# Fitting a minibinder to a helical face of a histidine kinase

The target, a histidine kinase from Pseudomonadota (possibly a single domain of it), presents a mixed chemical problem. Its helices expose greasy side chains close to acidic, basic and small polar ones. Covering a nonpolar group releases water favorably, whereas covering a polar group costs energy unless it finds a new partner. A 70-residue minibinder has to deal with both on the same surface.

Target sequence: MTRYLVSEENPSGRKLEDILLELRADVLLRCTKISHDLRPEALHVLANNVKVLEHLTEAIELAQDSSHLLNRAFGPSQADKGGPPRIGEA

Starting binder: GKRTLIDLLLELAKIFKGNPKAARIVYAKLLKVLKEEEEDEEEYESIYSEAVEAFGGSEEEFDEWVEENF

Predicted complex (target, then binder):
Amino acid sequence: MTRYLVSEENPSGRKLEDILLELRADVLLRCTKISHDLRPEALHVLANNVKVLEHLTEAIELAQDSSHLLNRAFGPSQADKGGPPRIGEA
Amino acid sequence: GKRTLIDLLLELAKIFKGNPKAARIVYAKLLKVLKEEEEDEEEYESIYSEAVEAFGGSEEEFDEWVEENF
């Protein structure tokens, strides 16, 4: 079974904040697709997805803060240069 | 941070101008986030006016809807 996040066992994986940013963009796009839909079920889904955008934004902030902390403490990631991933990338 | 969320919600509000039932959901969230920031009373009041206009009723009716649904 494959994992999505970059790690020692998956060095070609992606950073957490990059995946979260893509998911937020996809959720935003999904919200726009119901712009002409007046059905109560669609409006309920919209309300839920607006909350998902908020939660994803909070998660992105945390992931970015972790990456900034690691960069200041240990320097930029070496994974893209064939080196080992940092703490939080493993 | 929360400014990024505000910008996303503003974009959605523009897209939903032709769908009042969806627009009021977006505006309600937007106003709540703006109130938590407490940075720009003029922006809050401008957005509130837009929200009431999109809602299509009185301020009192909009406020009541928000209390019941948000």
């Amino acid at each position: 079974m494959t994992r999505y996040l970059v790690s020692e066992e998956n060095p070609s994986g992606r950073k957490l904040e990059d995946i979260l940013l893509e998911l937020r963009a996809d959720v935003l796009l999904r919200c726009t697709k119901i712009s002409h839909d007046l059905r109560p079920e669609a409006l309920h889904v919209l309300a839920n997805n607006v909350k998902v955008l908020e939660h994803l934004t909070e998660a992105i902030e945390l992931a970015q803060d972790s990456s900034h902390l690691l960069n200041r403490a240990f320097g930029p990631s070496q994974a893209d240069k064939g080196g080992p991933p940092r703490i939080g990338e493993a | 941070g929360k400014r990024t969320l505000i910008d996303l919600l503003l974009e959605l509000a523009k897209i939903f101008k032709g769908n009042p039932k969806a627009a009021r959901i977006v505006y309600a969230k937007l106003l709540k986030v703006l109130k938590e920031e407490e940075e720009d009373e003029e922006e809050y009041e401008s957005i509130y006016s837009e929200a009431v206009e999109a809602f299509g009723g009185s301020e009192e009716e909009f406020d009541e809807w928000v209390e019941e649904n948000f």

All structures and binding outcomes described here come from computation, and none has been measured.

At the start, the binder's first helix lays Leu5, Leu8, Leu12, Ile15 and Phe16 against the target. Asn19 reaches target backbone from the following loop, and the second helix contributes Lys21, Ile25 and Lys29. Each round makes one or more swaps in the reference, meaning the best binder so far, and is judged against it.

## The first helix and the acidic edge

Round 1 makes Phe16→Tyr, and the design ranks better. Phenylalanine, late in the first helix, rests against target Ile34, Ser35 and Leu46. Tyrosine keeps the Ser35 and Leu46 contacts, trades Ile34 for Cys31, and hydrogen-bonds to that cysteine's backbone. The hydroxyl plausibly adds a polar anchor while the ring still covers nonpolar surface. Tyr16 is carried forward.

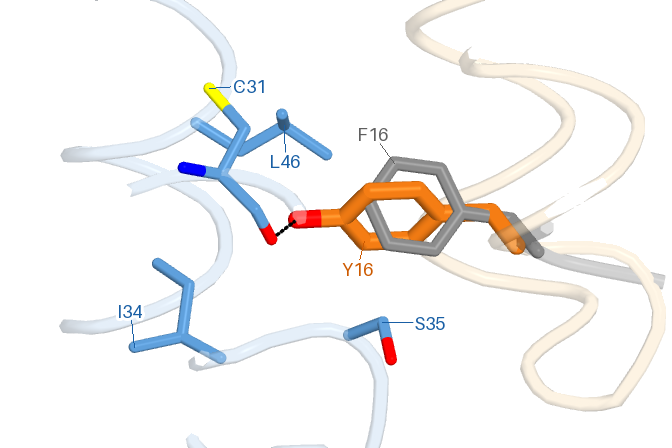
Phe16→Tyr beside target Cys31, Ile34, Ser35 and Leu46, with the old side chain gray, the new one orange and target residues blue. The close-ups each come from a single predicted structure, whose polar contacts are dashed; some don't hold up in repeat predictions, and the text doesn't count them.

Round 2 combines Gly1→Ser + Ile15→Val, for a predicted gain. At the binder's tip, glycine's backbone hydrogen bond to target Glu61 gives way to a glancing touch from serine. In the first helix, valine sits on target Thr32 as isoleucine does, and elsewhere binder Lys21 leaves target Leu43. These contacts do not explain the gain, and neither swap can be credited alone. Both enter the reference.

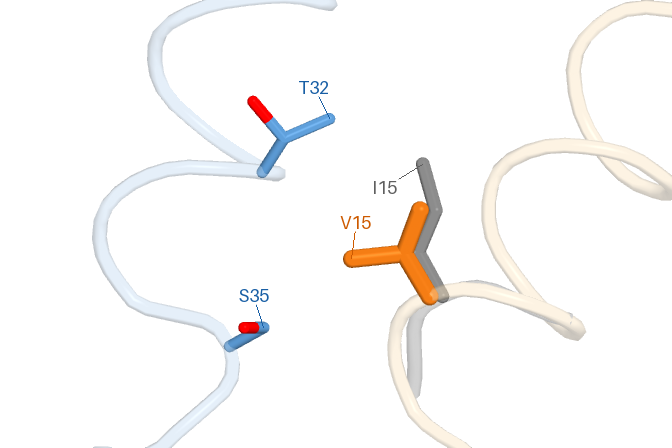
Ile15→Val near target Thr32 and Ser35.

In round 3, Glu36→Asp ranks worse. The glutamate, on the second helix, lies near target Glu54, and the shorter aspartate has no lasting target contact. Separating like charges might seem helpful, but binder Tyr16 also loses its packing on target Cys31, and binder Ile25 on target Leu46. Those losses may outweigh any relief, and Glu36 stays.

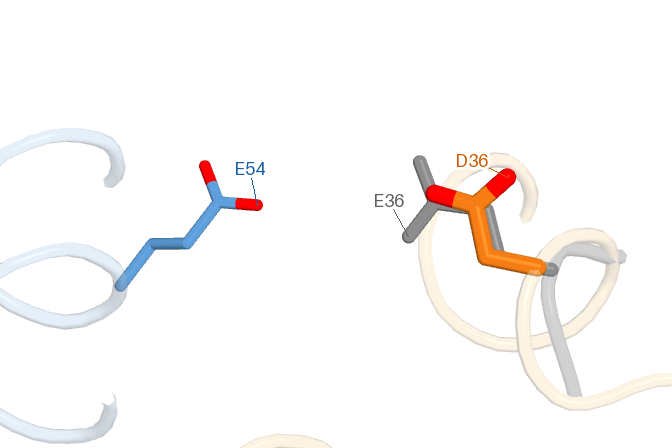
Glu36→Asp with target Glu54.

## The middle of the face

With Leu12→Lys in round 4, the predicted loss is large. The leucine reaches from the first helix to target Leu28 and Cys31, while the lysine variant cannot be placed reliably on the target. A likely cause is the cost of burying a charge among nonpolar groups. The reference keeps leucine.

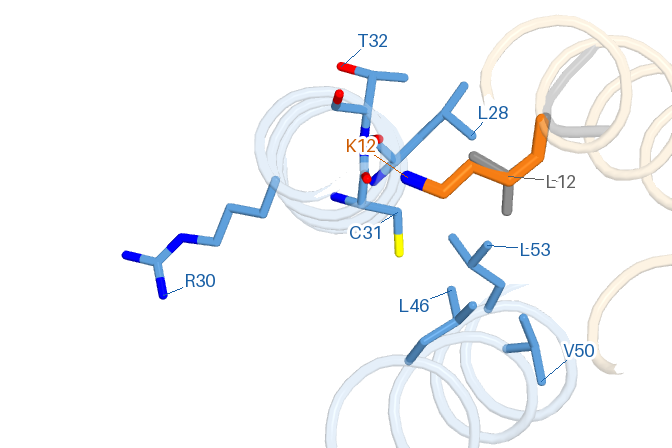
Leu12→Lys, laid onto the earlier design's pose, among target residues including Leu28, Cys31, Leu46 and Val50.

Round 5 applies Tyr16→Phe, and the modelled interaction gets much weaker. The ring returns to target Ile34, Ser35 and Leu46, with no hydrogen bond to Cys31. Binder Leu9 and Val26 also lose their respective contacts with target Val50 and Leu46. Together with round 1, this supports a role for the hydroxyl in two different backgrounds, and tyrosine remains.

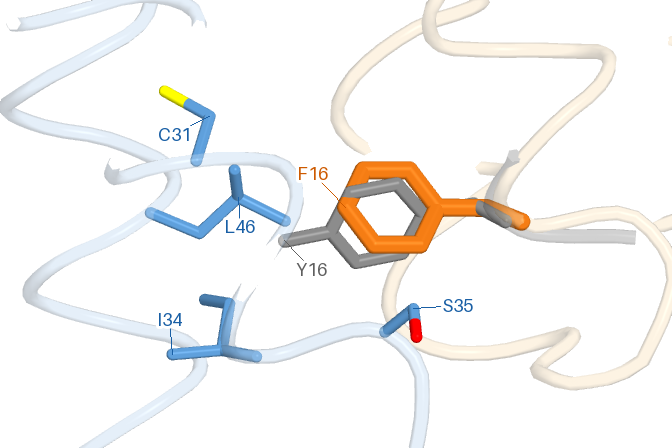
Tyr16→Phe with target Cys31, Ile34, Ser35 and Leu46.

## The amino terminus and the flanking helical contacts

Ser1→Arg, in round 6, lowers predicted affinity. Where serine only brushes target Glu61, arginine makes a backbone hydrogen bond to it, though no salt bridge appears. Binder Lys21 also regains target Leu43. The contacts leave this loss unexplained, a reminder that added contacts need not improve a design. Ser1 is retained.

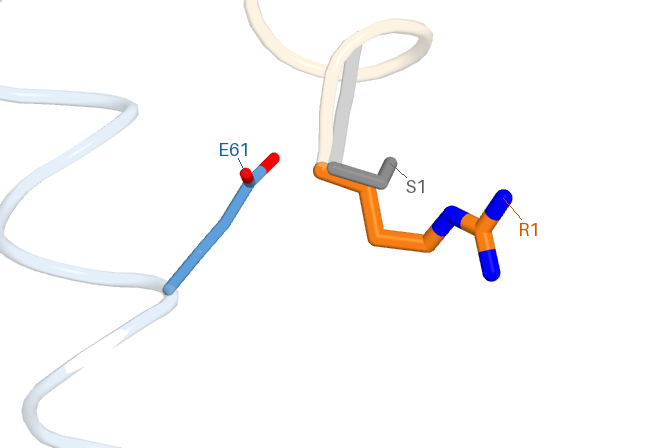
Ser1→Arg next to target Glu61.

Round 7 brings Leu8→Tyr, which ranks worse. Leucine in this first-helix position leans on target Arg24, and the larger ring extends to Ala25 and Leu28 as well. Farther along, binder Asn19 loses its hydrogen bonds to the backbone of target Ser35 and Asp37, and binder Tyr16 stops packing against target Cys31. The extra bulk may shift the binder out of its fit there. The swap is dropped.

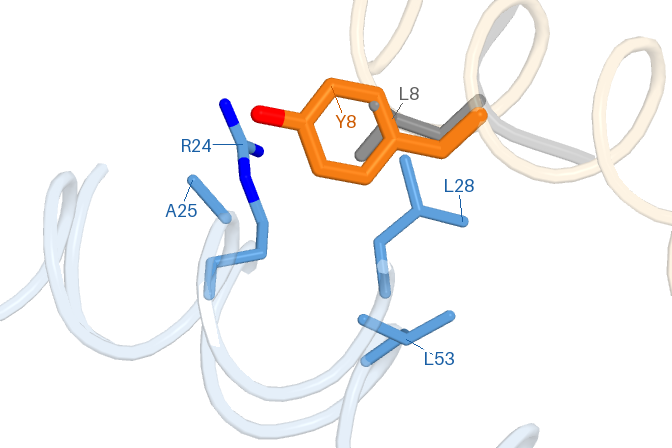
Leu8→Tyr among target Arg24, Ala25, Leu28 and Leu53.

Round 8, Val26→Asn, gives a large predicted loss. Valine on the second helix meets target Leu46, but with asparagine no dependable arrangement of the complex emerges. The side chains are similar in size, so polarity is the likelier problem, since a leucine side chain offers an amide no hydrogen bonds. Val26 stays.

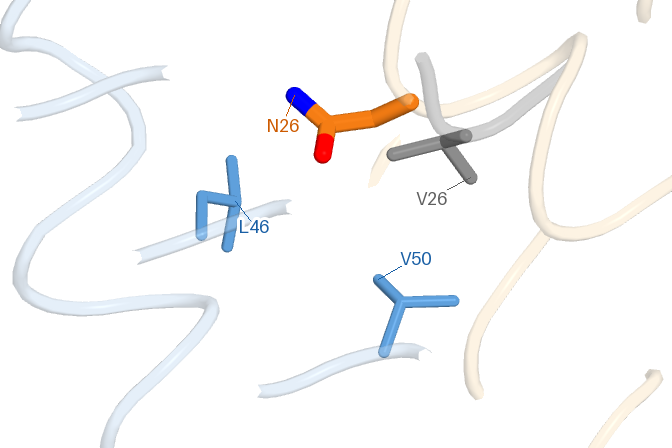
Val26→Asn facing target Leu46 and Val50.

After Leu5→Lys in round 9, the design ranks far worse. Leucine, early in the first helix, lies across target Leu53, Glu54 and Thr57. Lysine keeps Thr57 and forms a salt bridge with target Glu58, leaving the others. Some new contacts appear along the first helix, but binder Leu9 parts from target Val50, and binder Ile25 from target Leu43 and Leu46. The ion pair apparently cannot repay the disturbed nonpolar packing, and Leu5 is kept.

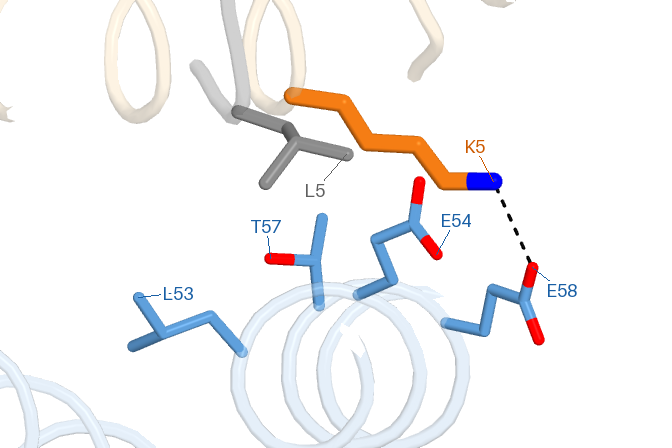
Leu5→Lys with target Leu53, Glu54, Thr57 and Glu58.

## Around target Leu43, Leu46 and Val50

In round 10, Ile25→Thr makes the modelled interaction weaker. Isoleucine on the second helix spans target Leu43, Leu46 and Ala47, whereas threonine reaches only Ala47. Binder Leu5 and Leu9 also lose target Leu53 and Val50, respectively. Threonine shares isoleucine's branched shape but is probably too short and polar to cover this patch. The reference is unchanged.

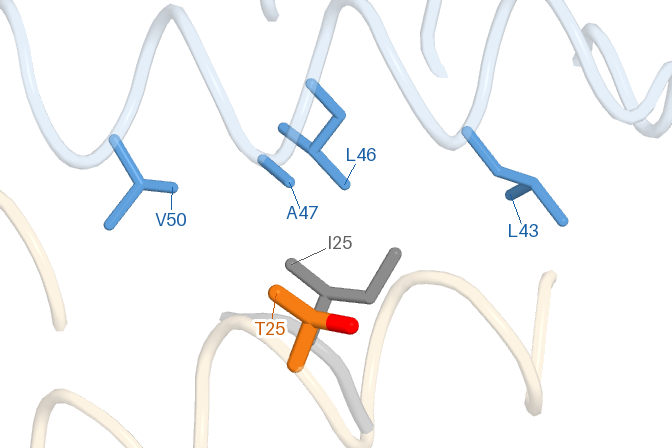
Ile25→Thr against target Leu43, Leu46, Ala47 and Val50.

Round 11 introduces Ala22→Gly, and predicted affinity is higher. Either residue, near the start of the second helix, only grazes target Leu43 and Leu46. The differences lie elsewhere, as binder Leu12 gains target Thr32 and binder Lys21 gains target Leu43. Glycine usually costs helix stability, but removing the methyl group may let neighboring residues settle against the target. Gly22 joins the reference.

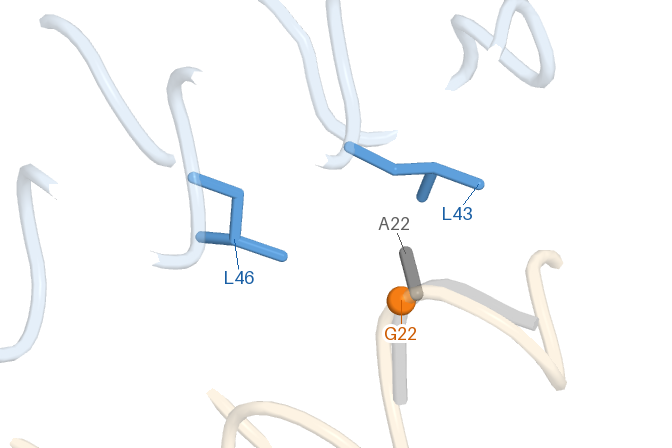
Ala22→Gly near target Leu43 and Leu46.

Round 12 pairs Arg3→Lys + Leu9→Ala, both in the first helix, and ranks far worse. Neither residue at position 3 holds a target contact. Leu9 touches target Val50, which alanine fails to reach. Also gone are the salt bridge from binder Lys2 to target Glu54, the hydrogen bond from binder Thr4 to target Arg24, and the contact of binder Leu12 with target Thr32. A gap at position 9 is a plausible cause, though this round alone cannot separate the swaps. Neither is kept.

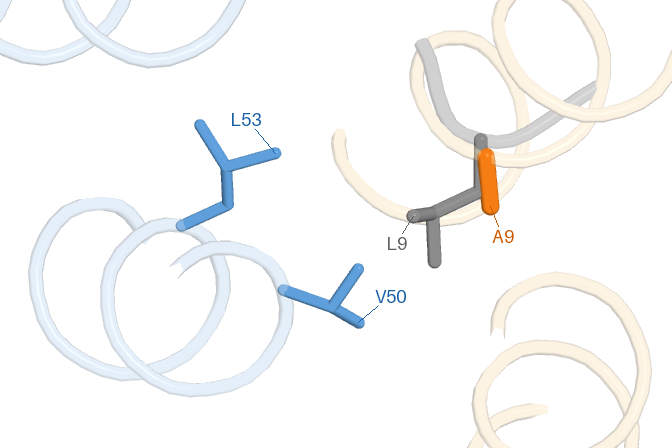
Leu9→Ala with target Val50 and Leu53.

Lys29→Phe in round 13 produces a predicted loss. This second-helix lysine both packs against target Val50 and Glu54 and pairs its charge with that glutamate. Phenylalanine contacts target Val50 and Lys51 but cannot form the salt bridge. Binder Lys32 takes over the pairing, while binder Leu9 and Leu12 lose target Val50 and Thr32, respectively. Lysine seems better suited to this border between greasy and acidic surface, and it stays.

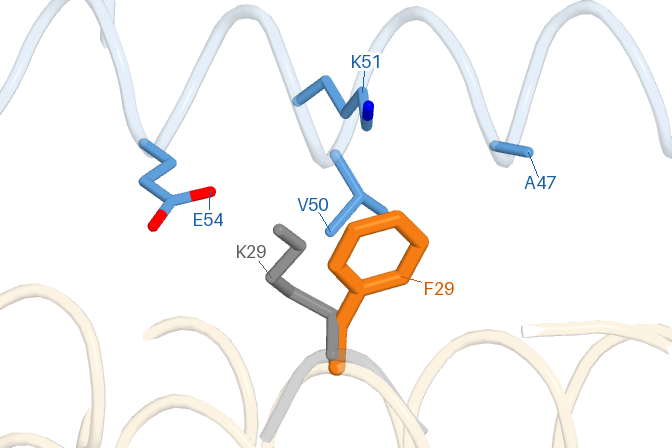
Lys29→Phe beside target Ala47, Val50, Lys51 and Glu54.

## Along the first helix and its ends

Round 14 tests Arg3→Lys alone, and the ranking is essentially unchanged. Position 3 again has no stable target partner, and the bond from binder Thr4 to target Arg24 disappears at no evident cost. This points to Leu9→Ala as the main source of the loss in round 12. The reference retains Arg3.

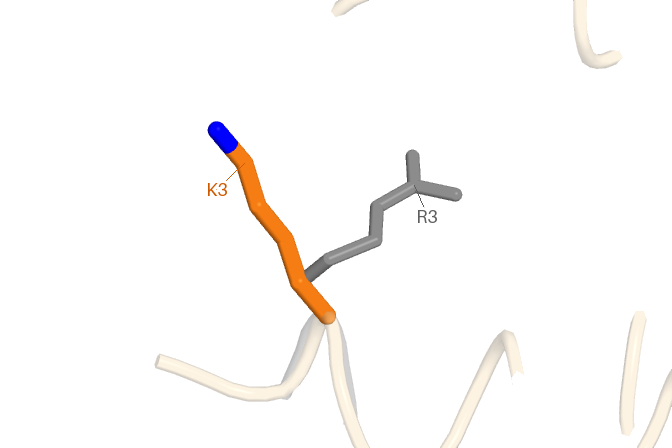
Arg3→Lys, with no target residue near enough to draw.

With Leu8→Val in round 15, predicted affinity holds about level. Packing moves from target Arg24 to Leu28 and Leu53, and binder Leu12 loses target Thr32. Compared with round 7, this suggests that the position accommodates a smaller aliphatic group more readily than a bulky ring. Leu8 remains.

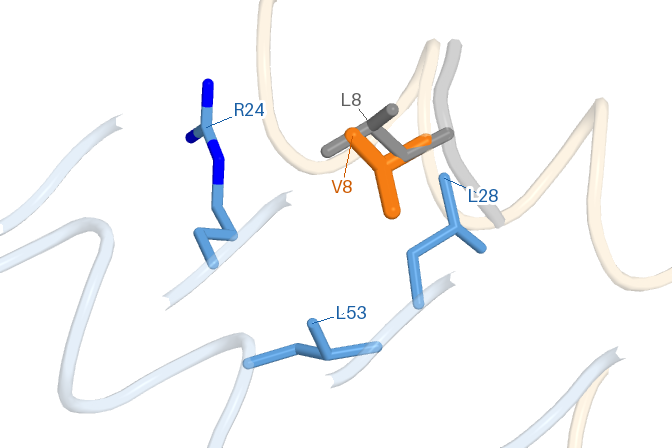
Leu8→Val among target Arg24, Leu28 and Leu53.

Round 16 makes Tyr16→Glu, which ranks far worse. Tyrosine bonds to the backbone of target Cys31 and covers Ser35 and Leu46, whereas the glutamate variant yields no trustworthy pose. A carboxylate lacks both the ring and the hydrogen-bond donor, and its charge is probably costly beside a leucine. The swap is discarded.

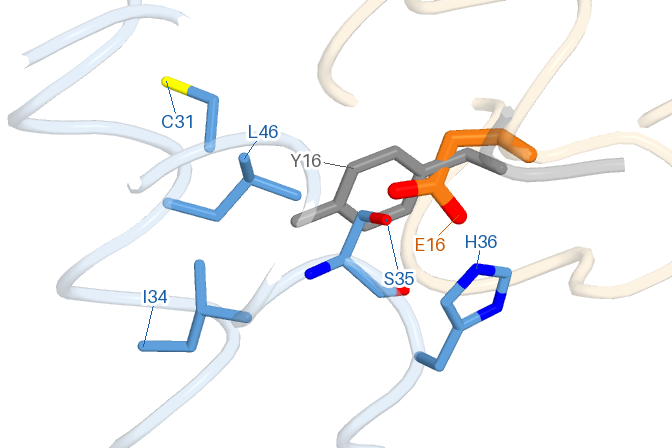
Tyr16→Glu with target Cys31, Ile34, Ser35, His36 and Leu46.

In round 17, Tyr16→Ala leaves predicted affinity much lower. Alanine just skims target Ser35, giving up the Cys31 hydrogen bond and the Leu46 packing. Binder Val15 and Asn19 pick up target His36, but binder Lys2, Thr4 and Leu9 all lose contacts. Since phenylalanine, glutamate and alanine each fall short, the site appears to favor ring and hydroxyl together. Tyr16 stays.

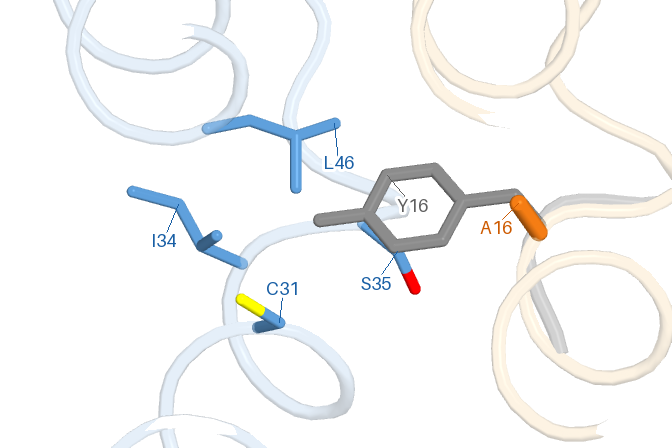
Tyr16→Ala near target Cys31, Ile34, Ser35 and Leu46.

Round 18 joins Lys2→Arg + Lys35→Glu, with no appreciable change in rank. In the opening loop, arginine preserves lysine's salt bridges to target Glu54 and Glu58, and exchanges packing on Glu58 for a backbone hydrogen bond to Glu61. Position 35, on the second helix, has no persistent target contact with either charge. Both swaps may be neutral, although opposing effects could cancel. Neither is adopted.

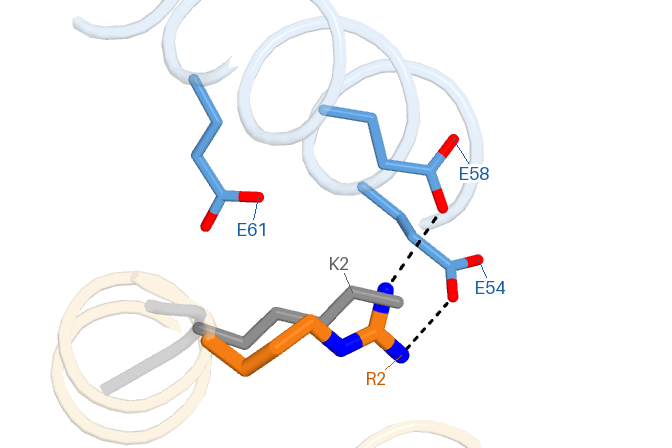
Lys2→Arg with target Glu54, Glu58 and Glu61.

## The interface as a whole

The best design is the reference from round 11, carrying Gly1→Ser + Ile15→Val + Phe16→Tyr + Ala22→Gly. It ranks far better than the start, and its interface is predicted with confidence.

Final binder: SKRTLIDLLLELAKVYKGNPKGARIVYAKLLKVLKEEEEDEEEYESIYSEAVEAFGGSEEEFDEWVEENF

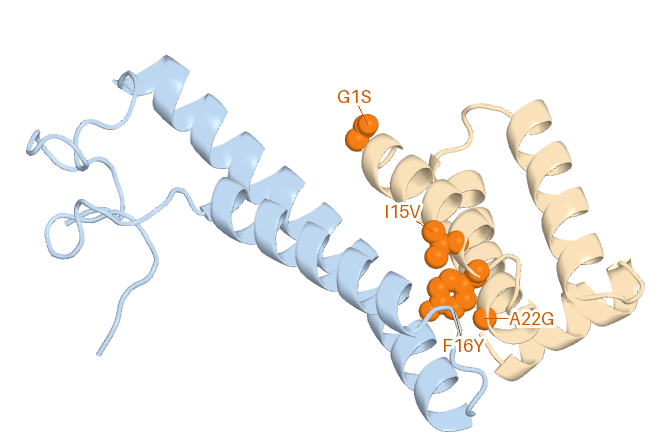
The final complex, with the target pale blue, the binder pale orange and side chains that differ from the start as orange spheres.

The predictions favor a nonpolar core of binder Leu5, Leu9, Leu12, Ile25 and Val26, covering target Leu28, Cys31, Leu43, Leu46, Val50 and Leu53. Beside it they favor tyrosine at binder position 16, whose ring packs on target Leu46 while its hydroxyl can reach the Cys31 backbone. Binder position 22 does better with glycine than alanine, and position 8 accepts leucine or valine. Ser1 and Val15 are supported as a pair.

Around that core, the favored model has binder Asn19 bonding to target backbone, a positive side chain at binder position 2 facing target Glu54 and Glu58, and binder Lys29 spanning target Val50 and Glu54. The predictions argue against putting charged, polar or much smaller side chains in the core, and against removing either the ring or the hydroxyl of Tyr16. Less strongly, they disfavor tyrosine at binder position 8, phenylalanine at 29, arginine at 1 and aspartate at 36.